The target is an acyl carrier protein from a candidate division NC10 bacterium.

Target sequence: MQAMKEQYSPMADGGTSYETILKDIFARLEPHAKSGRELSESTDLNRDLNLDSLAVMELMFELEDRFNISVPMNLLPEVSTIGDLAKLVQRIEARRR

Starting nanobody, numbered sequentially along the chain: QVQLVESGGGLVQPGGSLRLSCAASGFTLSRAVMSWVRQAPGEGFEWVSSIYGRGRVKDGDSAKGRFTTSRDDAKNTLYLQMSNLQPEDTGVYYCATTIFQFGAEPQTSWGQGTQVTVSS

The predicted pose of the binder on its target:
């Protein structure tokens, strides 16, 4: 069984749950939400929020500090929605030694 | 028009030190993600370090314990202080700025580079 597939699971064992990560991201992104709009896991990080390059990097630094991870920035093209970001954070935390 | 001009390279003996500078124009350096990248003769590019935000620094393996990345916001200038240099540190050192976006490839602008040569 050597094949590795990138597959997220909302497992609680040994790591932070997807829901916990998602709630943390919602809290950090609330100031960037447009007036009267609720954030959801389907919210598009580029089109639905006003994040310039510095804001993107500050967010990533805060998540790295919060979850004790290091995120390769070449993975940002994969991330379109808040849900995608939560999955990425969870995946990287699960691989941390 | 973004311009990045590196300086401070030169010939040093093993164990020596150099301070590289990168003068930036056309943008505010403190609002950008700035990186040092190097290329040894016949090799690919190696990421050395990045600095962004309020001065947060991320170092690559080559910078650990020997190189310090900093910036002077008033002069719009990025620095790389290198110490205990060895022959394998020989190469061209580039200053780069990168725009990051979710869901998109990053866009990077490069300087012309400054040569660092470490030999006896």
């Amino acid at each position: 069984m050597q094949a590795m597939k990138e597959q997220y699971s909302p497992m609680a064992d040994g790591g932070t749950s997807y829901e916990t990560i998602l709630k943390d991201i919602f809290a950090r992104l609330e100031p960037h939400a447009k007036s009267g709009r609720e954030l959801s896991e389907s919210t598009d990080l580029n089109r639905d929020l006003n994040l310039d390059s510095l804001a993107v990097m500050e967010l990533m630094f805060e998540l790295e500090d919060r979850f004790n991870i290091s995120v390769p920035m070449n993975l940002l093209p994969e991330v379109s929605t808040i849900g995608d970001l939560a999955k990425l954070v969870q995946r990287i935390e699960a691989r941390r030694r | 028009q973004v311009q990045l001009v590196e300086s401070g390279g030169g010939l040093v003996q093993p164990g020596g030190s150099l301070r590289l500078s990168c003068a930036a124009s056309g943008f505010t350096l403190s609002r950008a993600v700035m990186s040092w990248v190097r290329q040894a003769p016949g090799e690919g590019f190696e990421w050395v370090s990045s600095i962004y935000g309020r001065g947060r620094v991320k170092d690559g393996d080559s910078a650990k314990g020997r190189f310090t990345t900093s910036r002077d916001d008033a002069k719009n200038t990025l620095y790389l202080q290198m110490s205990n240099l060895q022959p394998e540190d020989t190469g061209v050192y580039y200053c780069a700025t990168t725009i990051f976006q979710f869901g998109a490839e990053p866009q990077t602008s490069w300087g012309q580079g400054t040569q660092v040569t470490v030999s006896s």

All structures and binding effects described here are computed, and none has been measured.

The first mutant, Ile99→Met in CDR3, leaves predicted affinity about the same. Isoleucine only grazes the target's Ser53, whereas methionine rests against it, but the closer contact brings no evident benefit. The starting design remains the template.

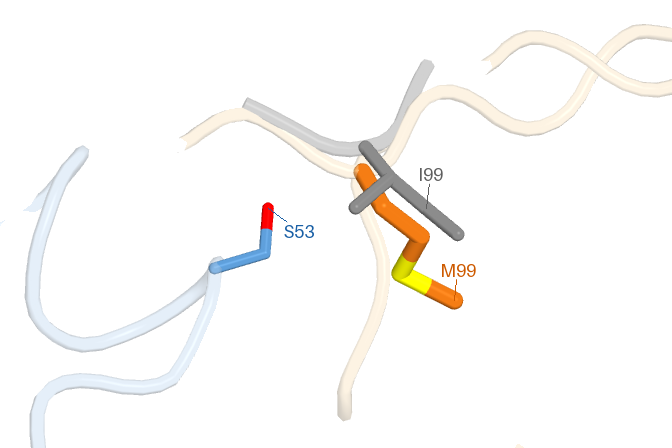
Ile99→Met beside target Ser53, with the old side chain gray, the new one orange and target residues blue. Each close-up shows one of several predicted models, with close polar atoms joined by dashes; the discussion ignores those that don't recur across predictions.

Leu29→Phe/Tyr52→Trp/Ile99→Met/Phe100→Ile is predicted to improve binding and becomes the template. In CDR2, Trp52 lays a larger ring on the target's Met57 and Phe61, the same residues tyrosine covered. In CDR3, Ile100 keeps the backbone hydrogen bond to target Ser53 and the contact with Met57, while trading Met73 and Leu76 for Val56. Position 29 in CDR1 stays clear of the target, and Met99 only brushes Ser53. The gain cannot be assigned to any one substitution.

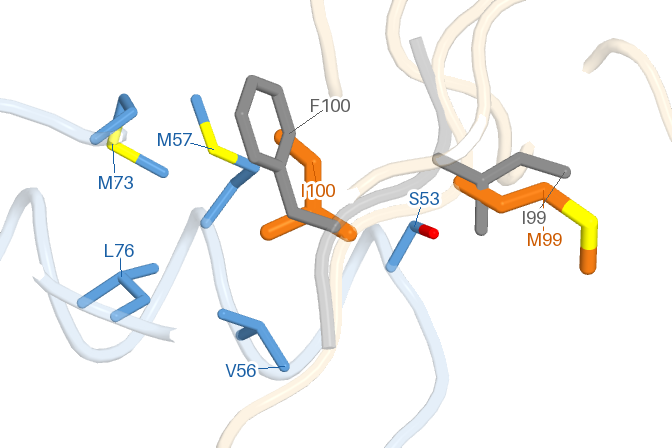
Phe100→Ile and Ile99→Met with target Ser53, Val56, Met57, Met73 and Leu76.

With Phe102→Trp in CDR3, computed binding goes down sharply. Both rings sit in a hydrophobic pocket formed by the target's Leu45, Leu51, Val56, Leu59, Met60, Leu76, Val79 and Leu85, and both residues make a backbone hydrogen bond to its Asn46. The binder's Ile100 even gains contact with Leu76. No lost contact explains the drop, but the indole may be too bulky for the pocket.

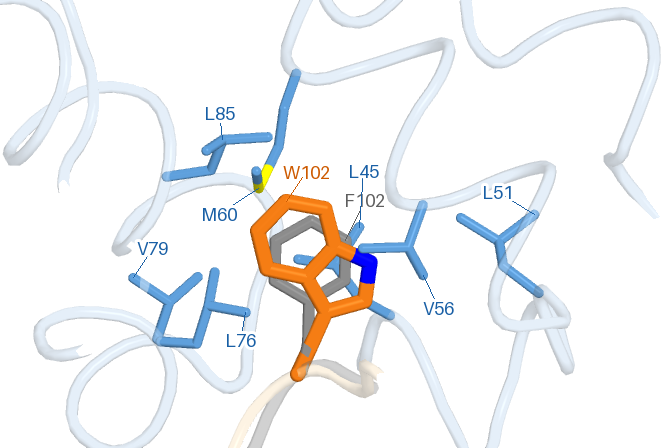
Phe102→Trp among target Leu45, Leu51, Val56, Met60, Leu76, Val79 and Leu85.

Predicted affinity increases with Arg54→Lys/Ala104→Met, and both substitutions are carried forward. Neither residue at CDR2 position 54 makes lasting contact with the target. In CDR3, Ala104 only skims target Pro77, while the longer methionine also reaches lightly to Asn46. The binder's Gln101 gains a hydrogen bond to that asparagine, which may contribute, although the two substitutions are not tested separately.

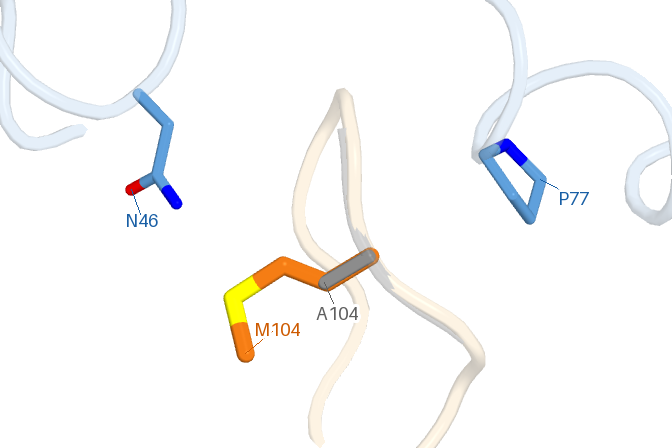
Ala104→Met near target Asn46 and Pro77.

Val33→His/Met99→Thr is expected to be a much weaker binder. Val33 in CDR1 lightly touches the target's Ser53 and Met57, whereas histidine presses on Met57 alone. Thr99 grazes Ser53 just as methionine does. Both replacements are more polar, which may suit this surface poorly, but the contacts do not account for so large a loss.

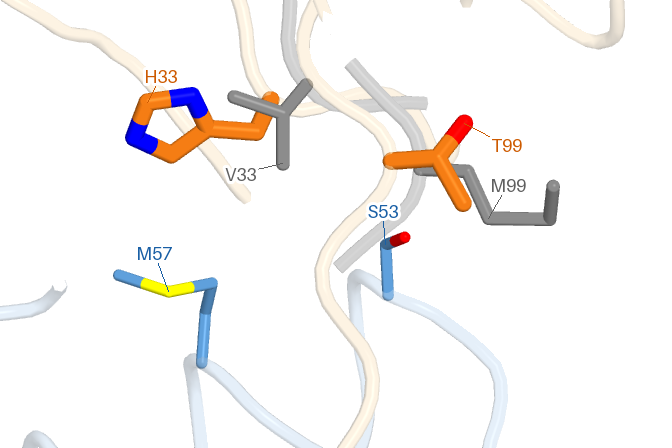
Val33→His and Met99→Thr with target Ser53 and Met57.

Gly53→Leu in CDR2 is predicted to impair binding severely. Glycine sits just within reach of the target's helical Leu54 and Glu58. Leucine packs against Leu54, and the binder's Lys58 forms a salt bridge with target Glu64, so the added contacts do not explain the result. This position may need glycine's small size or backbone freedom.

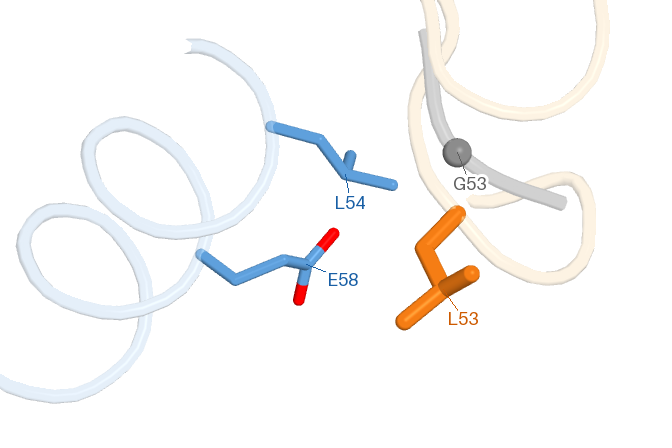
Gly53→Leu beside target Leu54 and Glu58.

For Val33→Asn, predicted affinity decreases. Valine's light contacts with target Ser53 and Met57 disappear, and asparagine finds no steady partner. A small nonpolar side chain probably suits the spot beside Met57 better than an amide does.

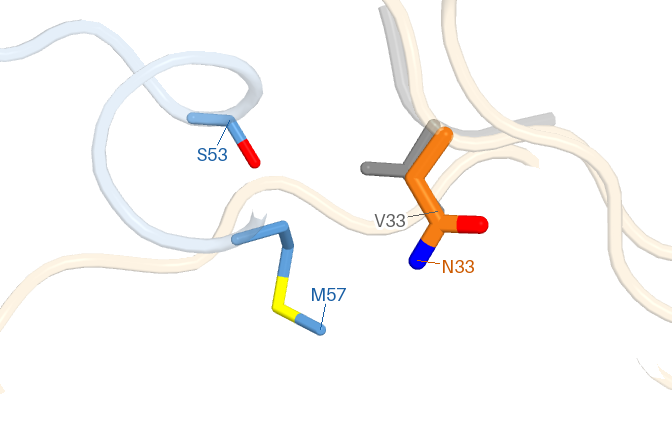
Val33→Asn near target Ser53 and Met57.

Gly53→Pro/Arg56→Glu/Phe102→His/Gly103→Glu sends computed binding far down, and no reliable complex emerges. In the template, Arg56 of CDR2 lies against target Phe61, Phe102 fills the pocket, and Gly103 of CDR3 hydrogen-bonds, backbone to backbone, with target Leu76 and Val79. A polar ring in the pocket or the loss of either glycine could be disruptive, but the causes cannot be separated.

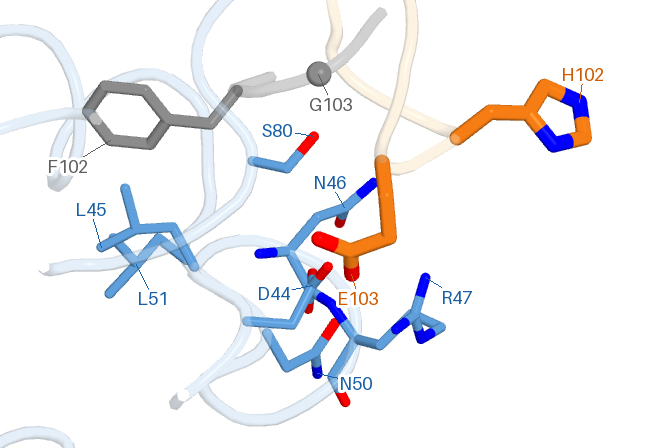
Phe102→His and Gly103→Glu, laid onto the template's pose, near target Leu45, Asn46, Leu51 and Ser80.

Met104→Leu makes no appreciable difference to predicted binding. Leucine brushes the target's Asn46 and Pro77 as methionine does, suggesting that this peripheral position accepts either hydrophobic side chain. The template keeps methionine.

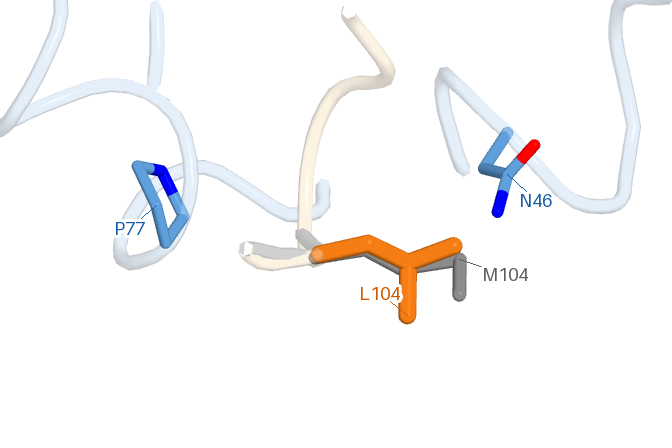
Met104→Leu near target Asn46 and Pro77.

Phe102→Thr/Met104→Leu is expected to bind far more weakly, and its placement on the target is uncertain. Because Leu104 is tolerated alone, the threonine is the likely cause. It is small and polar, and would leave much of the pocket around target Leu45, Val56 and Leu76 empty.

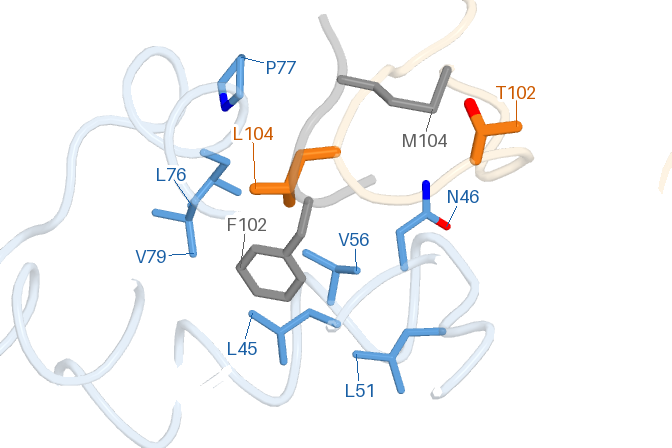
Phe102→Thr and Met104→Leu, laid onto the template's pose, with target Leu45, Asn46, Leu51, Val56, Leu76, Pro77 and Val79.

With Lys58→Tyr in CDR2, computed binding goes up, and this mutant becomes the template. Lys58 forms a salt bridge with target Glu64 in the starting design but has no steady partner in the preceding template. Tyrosine lightly touches target Phe61, and the binder's Trp52 gains packing against target Glu58. The new ring may help seat CDR2 along this helix.

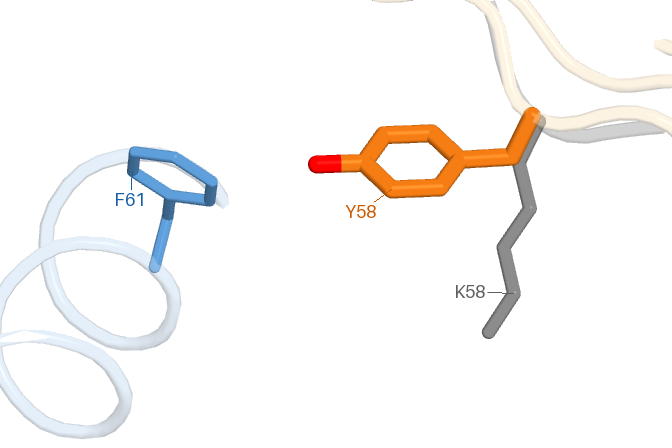
Lys58→Tyr beside target Phe61.

Predicted affinity decreases steeply for Gly53→Thr/Gly103→Ser, which has no dependable pose. In the template, Gly53 grazes target Leu54, and Gly103 bonds to the backbone of Leu76 and Val79. Even small side chains may crowd these close approaches, though either substitution could be responsible.

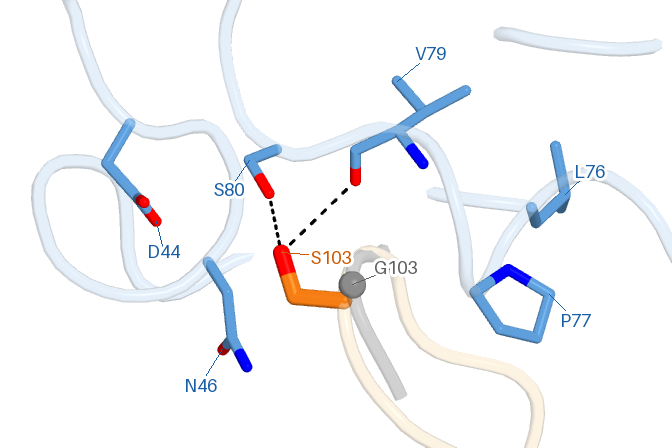
Gly103→Ser near target Asp44, Asn46, Leu76, Pro77, Val79 and Ser80.

Gly53→Phe/Met99→His is predicted to be a far weaker binder. Where glycine only skims target Leu54, phenylalanine spreads over Met57, Glu58 and Phe61, and His99 sits closer against Ser53 than methionine does. Meanwhile the binder's Trp52 loses target Leu54, Glu58 and Phe61 and picks up Met73. The new phenyl ring seems to displace the tryptophan, although the histidine may share in the loss.

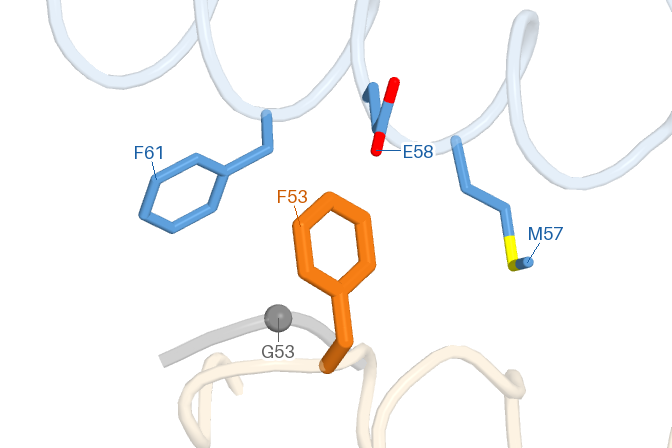
Gly53→Phe, with the template laid onto the mutant's pose, beside target Met57, Glu58 and Phe61.

Arg31→Ile/Met99→Tyr/Phe102→Tyr/Gly103→Val greatly lowers computed binding and yields no trustworthy complex. In the template, Arg31 of CDR1 packs against target Asp52 and Leu54, forms a salt bridge with the aspartate and hydrogen-bonds to the leucine through the backbone. Isoleucine cannot supply that charge, but the three CDR3 substitutions obscure what its loss costs.

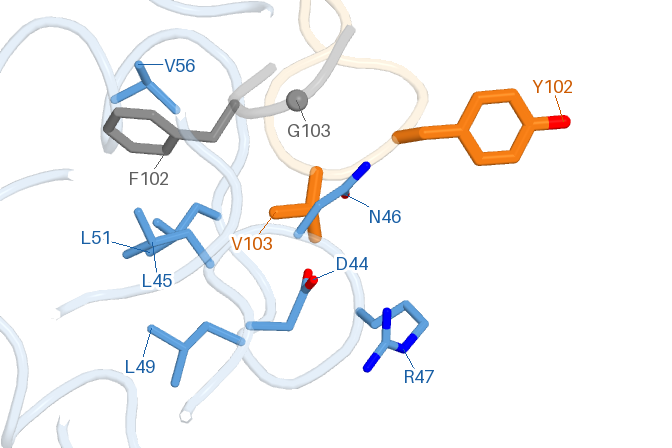
Phe102→Tyr and Gly103→Val, laid onto the template's pose, near target Leu45, Asn46, Leu51 and Val56.

Ile100→Lys/Phe102→Leu/Gly103→Asp/Met104→Leu is predicted to impair binding heavily, again without a settled pose. It puts a charge where Ile100 meets target Met57, another at the glycine next to the pocket, and a smaller side chain in the pocket itself. Each is a plausible liability, and only Leu104 has been tried alone.

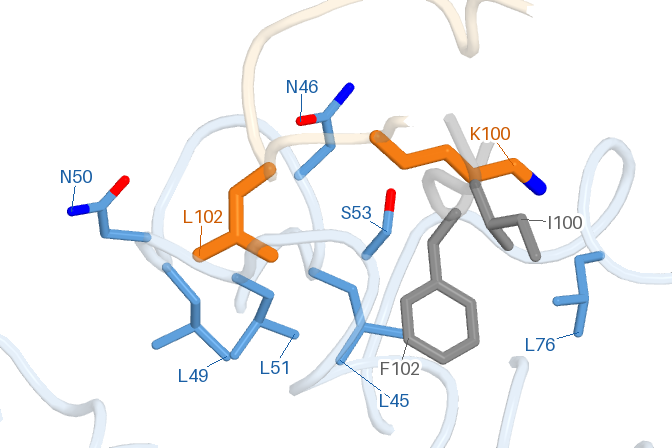
Phe102→Leu and Ile100→Lys, laid onto the template's pose, near target Leu45, Leu51, Ser53 and Leu76.

Computed binding goes down a long way with Trp52→Tyr/Met104→Ala, which restores two starting residues. Tryptophan covers the target's Leu54, Met57, Glu58 and Phe61, whereas tyrosine holds only Met57. Ala104 still grazes target Pro77 but no longer reaches Asn46, and the binder's Gln101 loses its hydrogen bond there. Both patches thin out, so both reversions may contribute.

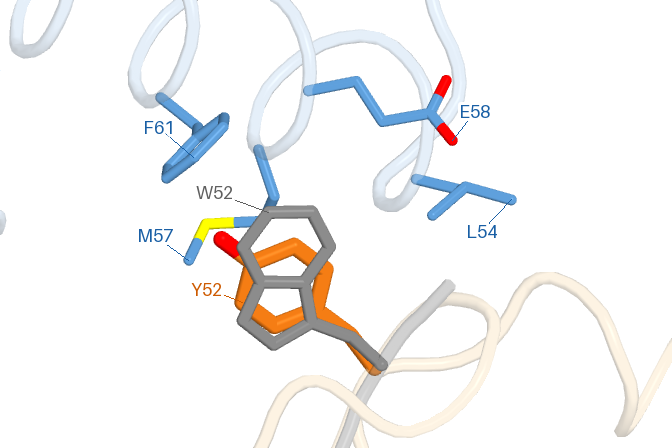
Trp52→Tyr with target Leu54, Met57, Glu58 and Phe61.

Arg56→Ile/Tyr58→Trp/Phe102→Tyr/Met104→Ile is expected to be a much weaker binder and cannot be placed with confidence. It alters two CDR2 residues that touch target Phe61, the pocket ring, and the light contact with target Asn46 and Pro77. Their individual effects are unresolved.

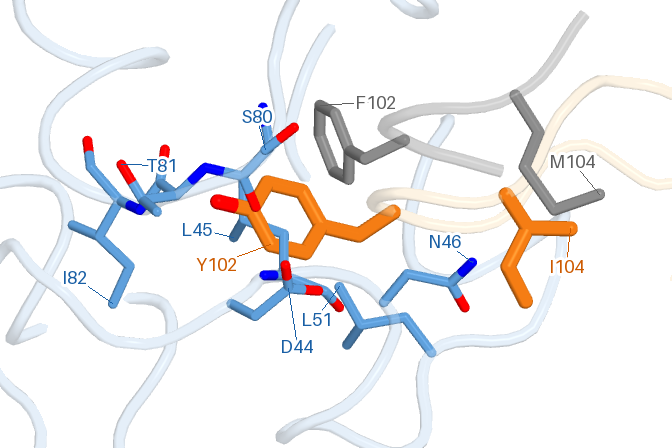
Phe102→Tyr and Met104→Ile, laid onto the template's pose, near target Leu45, Asn46, Leu51 and Ile82.

For Phe102→Tyr alone, predicted affinity decreases sharply. Tyrosine touches the same pocket residues as phenylalanine, so the contacts give no explanation. Its hydroxyl probably adds unwelcome length and is costly to bury among the target's nonpolar side chains. This substitution could by itself account for much of the loss in the earlier mutants that contain it.

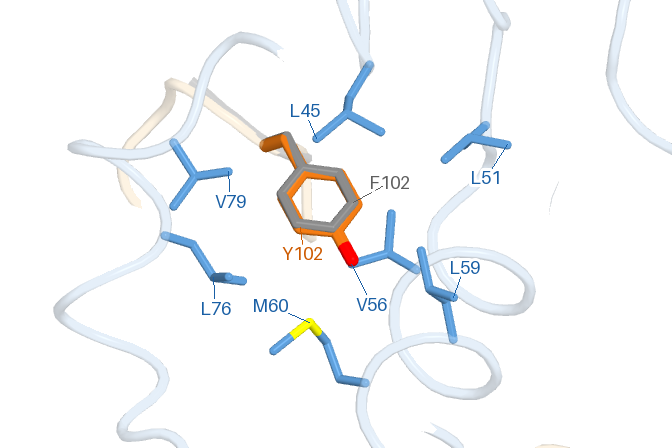
Phe102→Tyr among target Leu45, Leu51, Val56, Leu59, Met60, Leu76 and Val79.

Gly53→Asn/Arg56→Gln/Phe102→Tyr/Gly103→Asp leaves computed binding far below the template's, with no reliable pose. It carries the unfavorable pocket tyrosine, replaces the glycines that approach target Leu54 and Val79, and shortens the side chain lying on target Phe61. With Tyr102 present, little can be concluded about the other three.

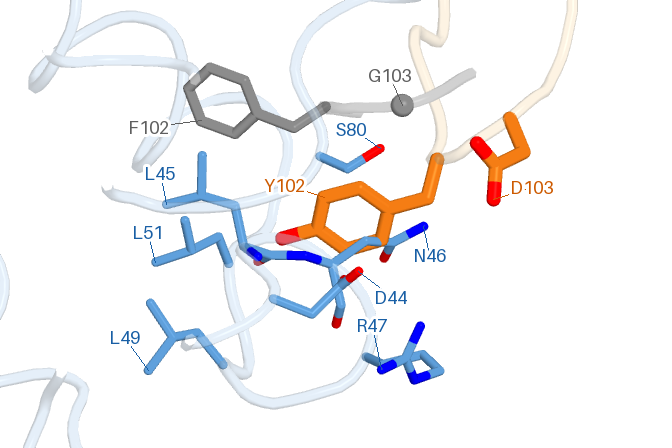
Phe102→Tyr and Gly103→Asp, laid onto the template's pose, near target Asp44, Leu45, Asn46, Leu51 and Ser80.

The best design overall is the template reached with Lys58→Tyr. It carries Leu29→Phe/Tyr52→Trp/Arg54→Lys/Lys58→Tyr/Ile99→Met/Phe100→Ile/Ala104→Met, has a confidently modelled interface, and is predicted to bind far more strongly than the starting nanobody.

Final sequence: QVQLVESGGGLVQPGGSLRLSCAASGFTFSRAVMSWVRQAPGEGFEWVSSIWGKGRVYDGDSAKGRFTTSRDDAKNTLYLQMSNLQPEDTGVYYCATTMIQFGMEPQTSWGQGTQVTVSS

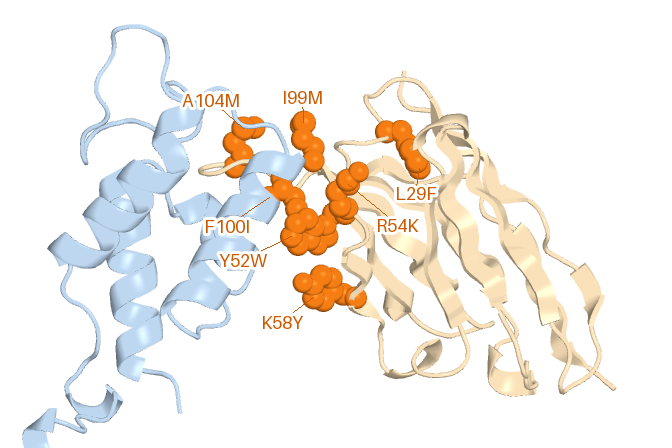
The final complex, with the target pale blue, the binder pale orange and the side chains that differ from the start as orange spheres.

The predictions favor a binder that places phenylalanine at position 102 in the target's hydrophobic pocket. Tryptophan and tyrosine each fare much worse there despite keeping the contacts, and smaller residues appear only in unsuccessful combinations. Around this anchor, the binder's Gly103 bonds to the backbone of target Leu76 and Val79, Ile100 bonds to Ser53 and covers Met57, Gln101 bonds to Asn46, and Glu105 rests on Pro77. Gly103 is best retained, although it is never varied alone. Position 104 accepts methionine or leucine.

Along the target helix from Leu54 to Phe61, the predictions favor a broad aromatic at binder position 52, with Trp52 supported by Tyr58, Arg56 lying on Phe61, and a small nonpolar residue at 33. The binder's Arg31 supplies the positive charge opposite target Asp52. They disfavor any side chain tried in place of the binder's Gly53, polar residues at 33, and extra bulk or polarity in the pocket. Added contacts alone are a poor guide, since several mutants gain them while losing predicted affinity.